The target is a lipoprotein, and the binder is a helical miniprotein of 67 residues.

Target sequence: MRKTWGAIALAAATTLALTACSSDSGTEDTETAGSTEGGVTSLTIGASPTPHAEILEFVQDNLAADAGLDLTIETYDDYVLPNTALSEGDIDANYFQHLPYYTAQVEEQGYDFDHFEGIHIEPYAVYSNTYDDIDAVPDGAKFGITNDPGNQARALDLLAKNDLITLADTGDADPTLLDIEDNPKNFEFIETAPESLVRALDDVDLAIINGNYALEAGLNPVEDSLLIESGEDNPYANFLAVRAEDKDNPALVKLDELLHSDEVKAFIEERWPDGEVLPAF

Starting binder sequence: PNPAAEKAFLEEQMQRLRALMEANEDSDDPELHEREKEQKRFISDLLRNNPGYRYFFSELHQKYGII

Modelled complex:
């Protein structure tokens, strides 16, 4: 008999509806970064493939679940798109850049970003397919260098520190190629995008290449370079960057805490034991 | 910002620098050398203060043999 149209079954549905309302309320109150479902916050992080994504994968595989986080890692092959994606809200954070690069990008593009403390350092290094010793490089050699202002200044400072060039006094301003005063080996500097410098080694005599691109290409900065940046007092630590409105978001703060954990430090030291990648904490 | 006007202005400054560099190849005149330094500093400051100019600088410095 179809008595009461299953009125008894409707009472059970009422109980489920109250539970759903509580869950919906908590979900709707989250910040703009991430989404929360069942007490787990999902974050999408844009990163360079190596070492950045490897460090994030370690966190996802070993630490994230116990902290209530679930990471989706999106890899980028350049230095421009991760900041565009962050600004447009396509990702919740990025992990690919150091402070000098970040500052130039924020100033140039007008991004409203913030960042956490440095996590790791990738020593900058000079490579050649032809020469094993910087002193053996001939007069007039073609030298591949990045075109971005943050890493160009870094490259020029390294060359000047090693007496390969001299630079004009720029005060607090970052040097450009126009600030070279003496170039005693007569290097012919060839500017290109940082992601293209490994390939440029086929066409130039030497190139200075960011660690993430060198490592991805199978170059070891300790074993294969002609010149390497010191890891001591190094201002080029890479960090987690976020939109300024998200700096106090609890999930992003927790992610940054995990990235500064003893477990991450030990992973970095074990994965890159010769100092190819260094903890910055 | 007007990208065509920015490129034209930077190109004019780099042409002036090229002319000073050529003049100094044949001269030890301290005033000409100082003008070259001043023009380099002006362009370098322009690039630092107007990041949009860096995009054009890569092309133009090779065209004029500045670096």
């Amino acid at each position: 008999m179809r008595k009461t149209w299953g009125a008894i079954a409707l009472a059970a549905a009422t109980t489920l509806a109250l539970t759903a309302c509580s869950s919906d309320s908590g979900t709707e109150d989250t910040e703009t970064a991430g989404s929360t479902e069942g007490g787990v916050t999902s974050l999408t992080i844009g990163a360079s493939p190596t070492p950045h994504a490897e460090i994030l994968e370690f966190v996802q595989d070993n630490l994230a679940a116990d902290a209530g986080l679930d990471l989706t890692i999106e890899t980028y092959d350049d230095y421009v798109l991760p900041n565009t994606a962050l600004s447009e809200g396509d990702i919740d954070a990025n992990y690919f850049q150091h402070l000098p690069y970040y500052t130039a990008q924020v100033e140039e593009q007008g991004y409203d970003f913030d960042h956490f403390e440095g996590i790791h350092i990738e020593p900058y290094a000079v490579y050649s397919n032809t020469y094993d010793d910087i002193d053996a490089v001939p007069d007039g050699a073609k030298f591949g260098i990045t075109n971005d202002p943050g890493n160009q200044a870094r490259a020029l400072d390294l060359l000047a520190k090693n007496d390969l060039i001299t630079l004009a006094d720029t005060g607090d301003a970052d040097p450009t190629l126009l600030d070279i005063e003496d170039n005693p080996k007569n290097f012919e500097f060839i500017e290109t995008a940082p992601e293209s410098l490994v390939r440029a080694l086929d066409d130039v005599d030497l190139a200075i290449i960011n660690g993430n691109y060198a490592l991805e290409a199978g170059l070891n900065p300790v074993e294969d370079s002609l010149l390497i940046e010191s890891g001591e007092d190094n201002p080029y630590a890479n960090f987690l960057a976020v939109r300024a409105e998200d700096k106090d978001n609890p999930a992003l703060v927790k992610l940054d805490e995990l990235l500064h954990s003893d477990e991450v430090k030990a992973f970095i030291e074990e994965r890159w034991p010769d100092g190819e990648v260094l903890p910055a904490f | 910002p007007n990208p065509a006007a920015e490129k034209a202005f930077l190109e004019e400054q780099m042409q002036r620098l090229r002319a000073l560099m050529e003049a100094n190849e044949d001269s030890d005149d301290p005033e000409l050398h100082e003008r070259e330094k001043e023009q380099k500093r002006f362009i370098s400051d322009l690039l630092r203060n107007n990041p949009g100019y860096r995009y054009f600088f890569s092309e133009l410095h090779q065209k004029y043999g500045i670096i």

The site centres on a short target helix bearing L177, L178 and D179. Around it lie the loop from A173 to T176, a strand carrying F189 and E191, and the helical residues E108 and P149. The binder faces it with its second and third helices and its tail.

Every structure and outcome here is a computed prediction, with nothing measured at the bench. Each trial mutates the binder and is compared with the parent, the best design so far.

## Trial 1

K40V with R54M is likely a wash. In the parent, the binder's K40 (second helix) grazes the target's L178, and R54 (third helix) rests against P149. Both mutations trade a positive charge for a hydrophobic group. The variant cannot be placed reliably, so contacts do not explain the tie.

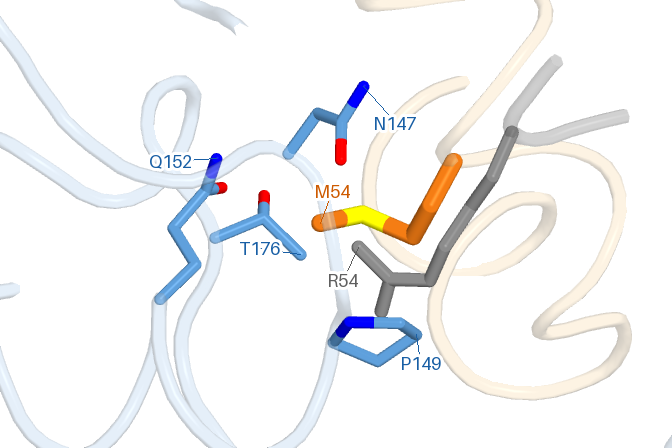
R54M near the target's N147, P149 and T176, with the old side chain gray, the new one orange and target residues blue. Here and below, any dashes link polar atoms that lie close in one sampled model; only those that persist from model to model count as bonds in the text.

## Trial 2

K40L with S58H probably impairs binding, according to the prediction. The binder's S58, in the third helix, lightly touches the target's E191. Histidine may crowd that spot, but the new pose is uncertain and either mutation could be responsible.

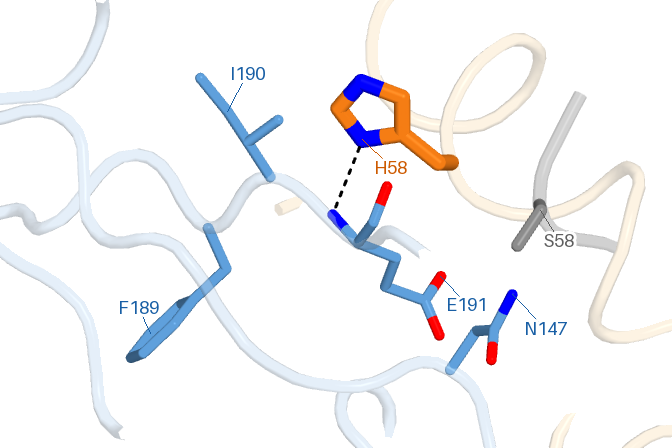
S58H beside the target's N147, F189 and E191.

## Trial 3

R54I with I67W gives a probable impairment on the target. I67, the binder's last residue, lies against the target's L177 and L178. Tryptophan could be too bulky there, while isoleucine removes the charge and reach of R54. No dependable pose separates these explanations.

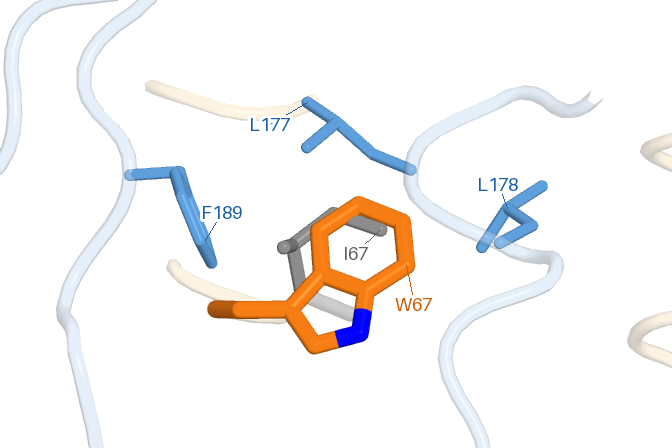
I67W near the target's L177, L178 and F189.

## Trial 4

R48Y with S58K is likely a setback. From the binder's second helix, R48 lies against the target's A173, hydrogen-bonds to the D174 backbone and forms a salt bridge with D179. Tyrosine cannot supply that charge pairing, a plausible cost, though S58 changes too and the new contacts are unresolved.

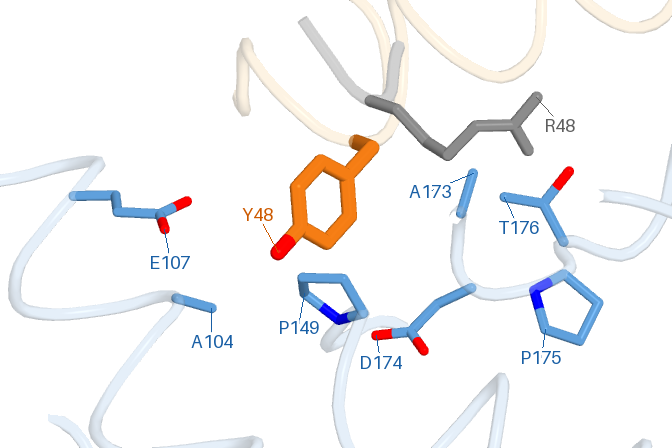
R48Y by the target's A173, D174, P175 and T176.

## Trial 5

K40R with F57L probably weakens predicted binding. The binder's F57, in the third helix, sits against the target's L178. Leucine offers less surface to cover it, whereas arginine preserves the charge at position 40. The pose is unclear, and neither mutation can be singled out.

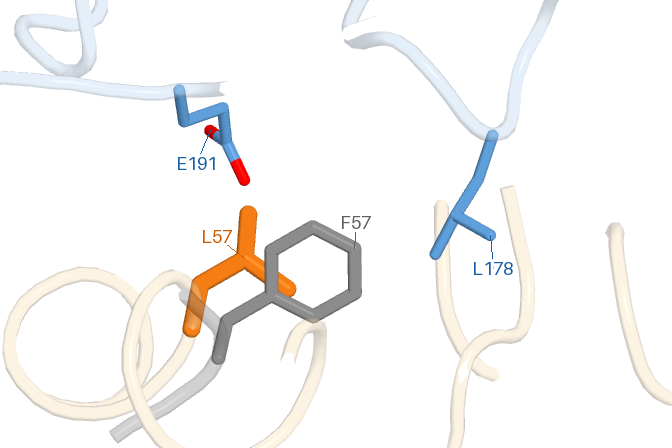
F57L near the target's L178 and E191.

## Trial 6

E11D comes out as a probable wash. The binder's E11 sits in the first helix and makes no lasting contact with the target. The variant's placement is uncertain, but shortening a remote acidic side chain would be expected to matter little.

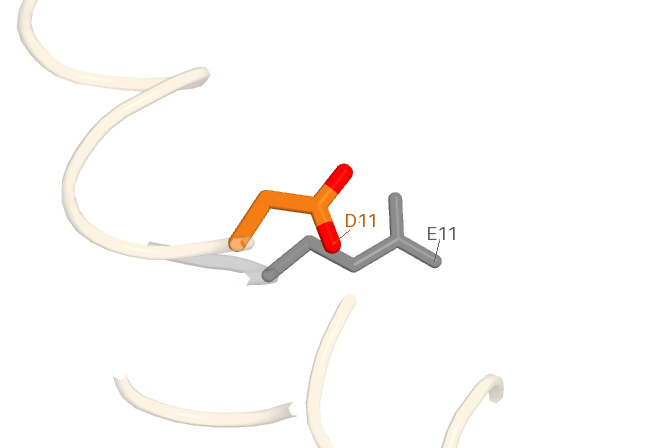
E11D, with no target residue close enough to draw.

## Trial 7

S44R with R54K is likely a step backward. The binder's S44, in the second helix, hydrogen-bonds to the target's T176 and D179. Arginine might seem suited to an aspartate, yet it may be too long for a space that serine fits. This remains an inference, since R54 also changes and no firm pose emerges.

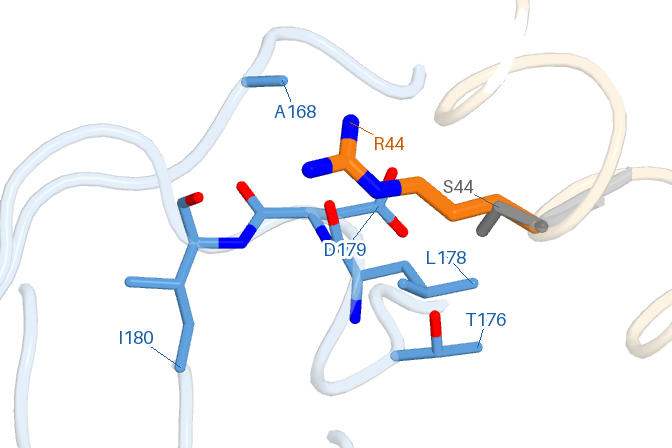
S44R, laid onto the parent's pose, near the target's T176, L178 and D179.

## Trial 8

P51Y probably makes no difference to predicted binding. The binder's P51, in the loop between its second and third helices, touches the target's E108. Where tyrosine settles is unclear, but the tie suggests that proline is not essential.

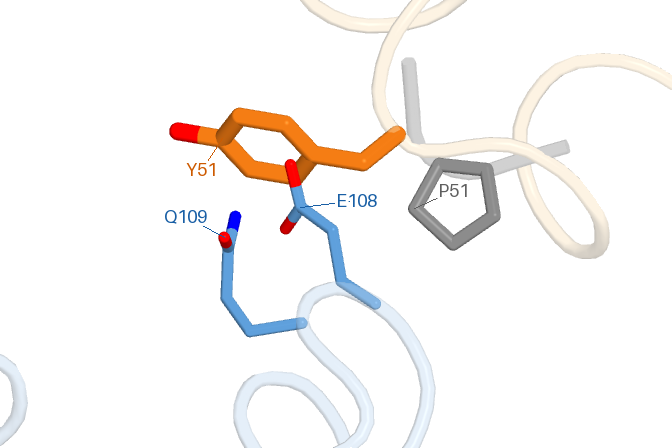
P51Y, laid onto the parent's pose, beside the target's E108 and Q109.

## Trial 9

K40L alone gives a probable impairment. The binder's K40 only brushes the target's L178, and the variant has no trustworthy pose, so contacts leave this unexplained. The mutation could account for trial 2 by itself. Lost charge is an incomplete explanation, because the pair containing K40V tied with the parent.

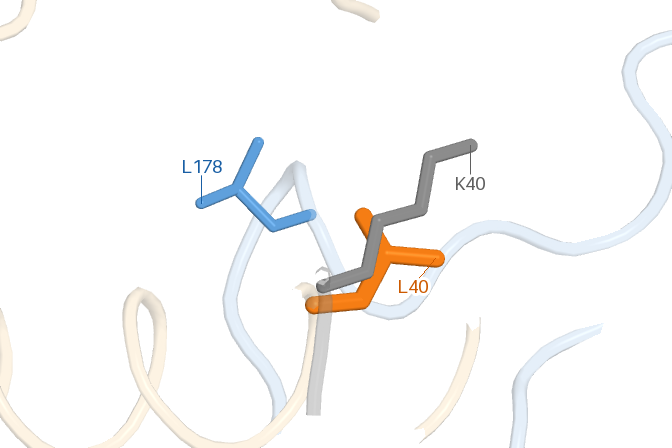
K40L next to the target's L178.

## Trial 10

P3E with I66V is likely an improvement, and the variant becomes the parent. Position 3, in the binder's first helix, has no steady target contact with either residue. In the tail, V66 skims the target's L178 just as I66 did. These contacts do not explain the gain or assign it to either mutation.

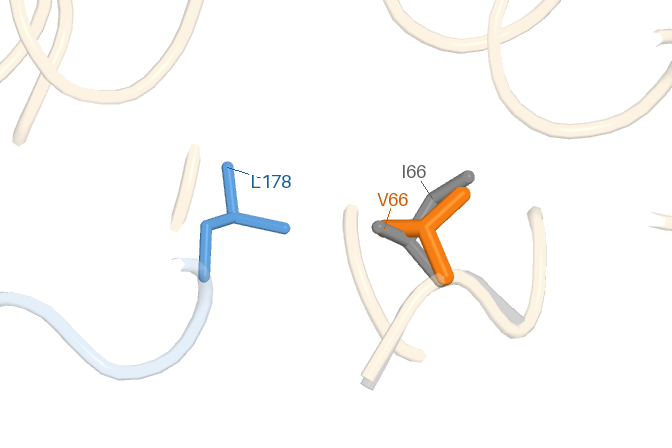
I66V next to the target's L178.

## Trial 11

S58K probably impairs binding in the prediction. In this parent, the binder's S58 fits against the target's E191. Lysine offers a complementary charge, yet the variant has no well-defined pose. Together with the earlier histidine and lysine pairs, this suggests limited room here.

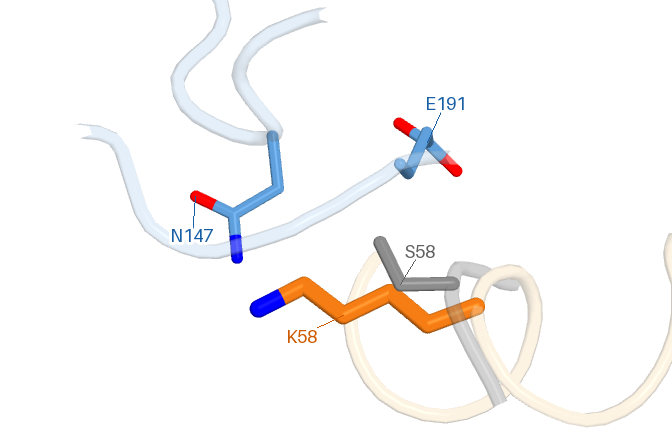
S58K near the target's N147 and E191.

## Trial 12

K40M with I43T produces a probable large impairment. The binder's K40 grazes the target's L178 and I180, while I43, in the same helix, presses on L178. Smaller, polar threonine may cover that leucine poorly. The new arrangement is uncertain, however, and losing K40 may contribute.

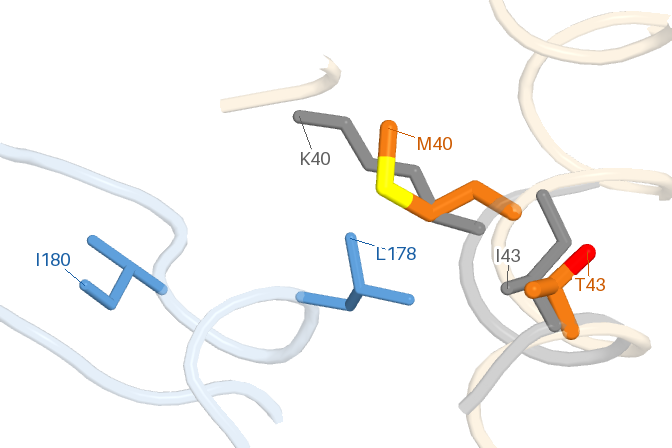
I43T and K40M near the target's L178 and I180.

## Trial 13

I43L with H61Y is likely an improvement, and both are carried forward. In the binder's third helix, H61 hydrogen-bonds to the target's E191. Y61 gives up that bond and lies across L177, L178 and E191, while L43 touches L178 more lightly than isoleucine did. Elsewhere, the binder's L47 gains contact with T176, and R54 loses a salt bridge to E108. The broader aromatic coverage plausibly helps, although tyrosine is not tested alone.

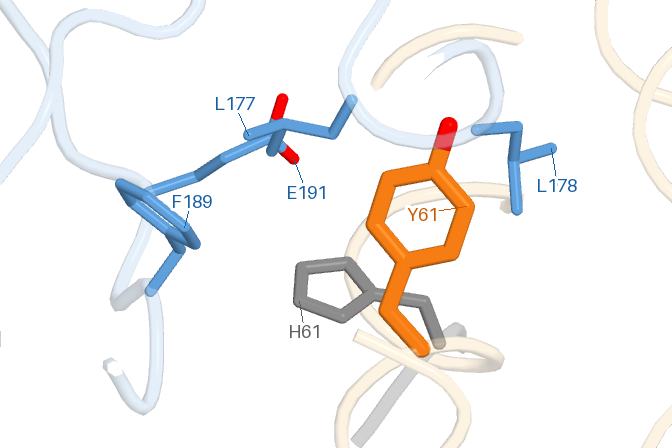
H61Y among the target's L177, L178, F189 and E191.

## Trial 14

R48Y with I67A probably weakens predicted binding greatly. Tyrosine again removes the arginine that binds the target's D174 backbone and D179. Alanine cuts back a tail side chain that now touches L177, L178 and F189. With no reliable pose, either loss or both could be the cause.

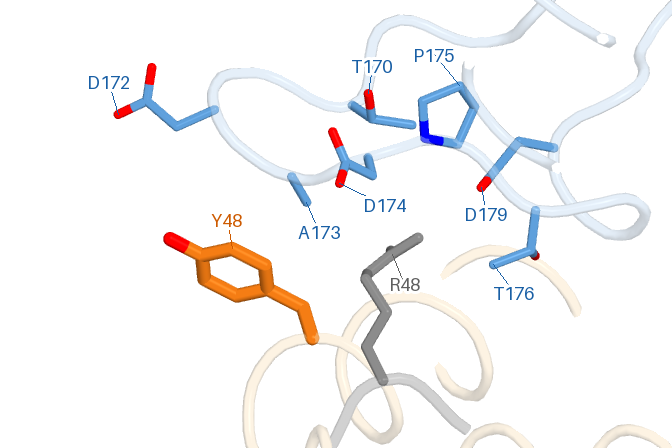
R48Y near the target's A173, D174, T176 and D179.

## Trial 15

I67V yields a probable large improvement and becomes the parent. Valine, one carbon smaller, stays against the target's L177 but no longer packs with L178 or F189. Meanwhile the binder's S44 gains contact with L178, and R54 regains its salt bridge to E108. A slightly smaller tail residue may let the rest of the binder seat better.

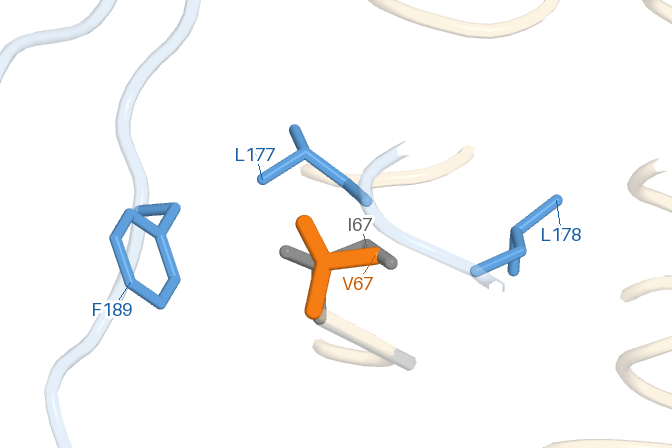
I67V beside the target's L177, L178 and F189.

## Trial 16

L43M with R48Y is likely a major setback. The binder's M43 brushes the target's L178 much as leucine did. Y48, however, holds no steady contact, losing the arginine's interactions with A173, D174 and D179. Every variant containing R48Y has fared worse, which points toward the arginine, though each includes another mutation.

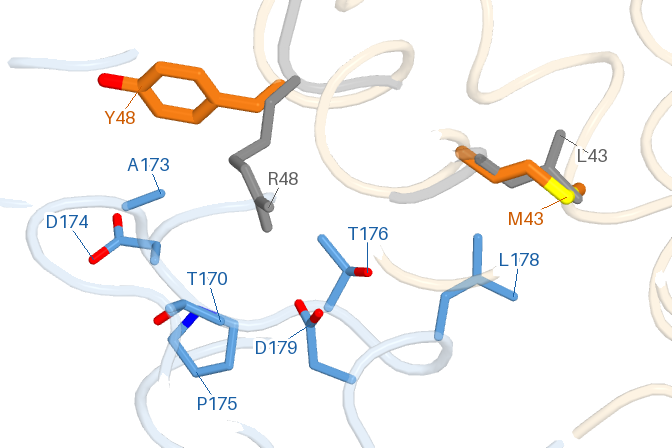
R48Y and L43M near the target's A173, D174, L178 and D179.

## Trial 17

N49G with Y55W probably improves binding, as modelled, and both are kept. Position 49, in the binder's second helix, makes no lasting target contact before or after. In the third helix, Y55 only grazes the target's N147, whereas W55 spreads over N147, T192 and A193. The binder's R48 also gains contact with T176, and R54 with N147. The larger ring is a plausible source of the gain, though glycine could contribute through the backbone.

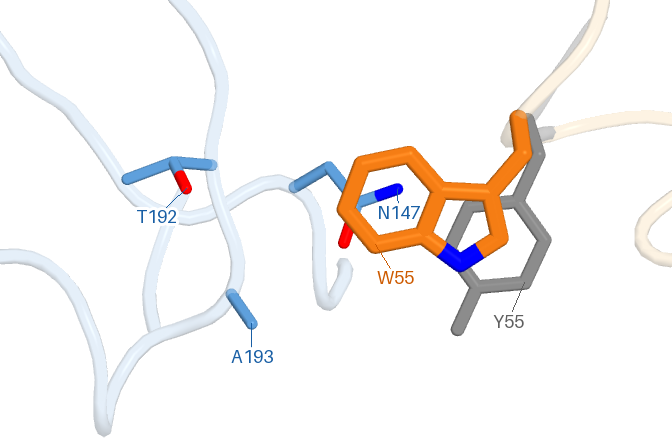
Y55W against the target's N147, T192 and A193.

## What the target wants

The best design overall comes from trial 17 and carries P3E, I43L, N49G, Y55W, H61Y, I66V and I67V. It is predicted to bind far better than the starting design, with a confidently modelled interface.

Final binder sequence: PNEAAEKAFLEEQMQRLRALMEANEDSDDPELHEREKEQKRFLSDLLRGNPGYRWFFSELYQKYGVV

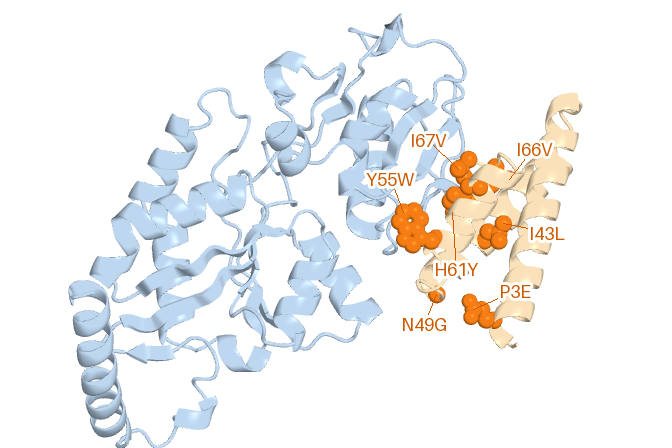
The final complex, with the target pale blue, the binder pale orange and side chains that differ from the start as orange spheres.

The predictions favor hydrophobic cover for the target's L177 and L178, supplied by the binder's F57, Y61 and V67. Valine does better than isoleucine at position 67, and in the final design its backbone hydrogen-bonds to that of F189. A broad aromatic at position 55 appears to suit the surface formed by N147, T192 and A193.

Around this patch, the predictions favor well-placed polar groups. The binder's R48 pairs with D179 and the D174 backbone, R54 pairs with E108, and K40 reaches the I180 backbone. Small serines appear to suit position 44, facing T176 and D179, and position 58, facing E191.

The clearest mutations to avoid are K40L and S58K, each unfavorable alone. Evidence from pairs also argues against R48Y and, more tentatively, against a long side chain at 44, a polar one at 43, a smaller one at 57, and tryptophan or alanine at 67.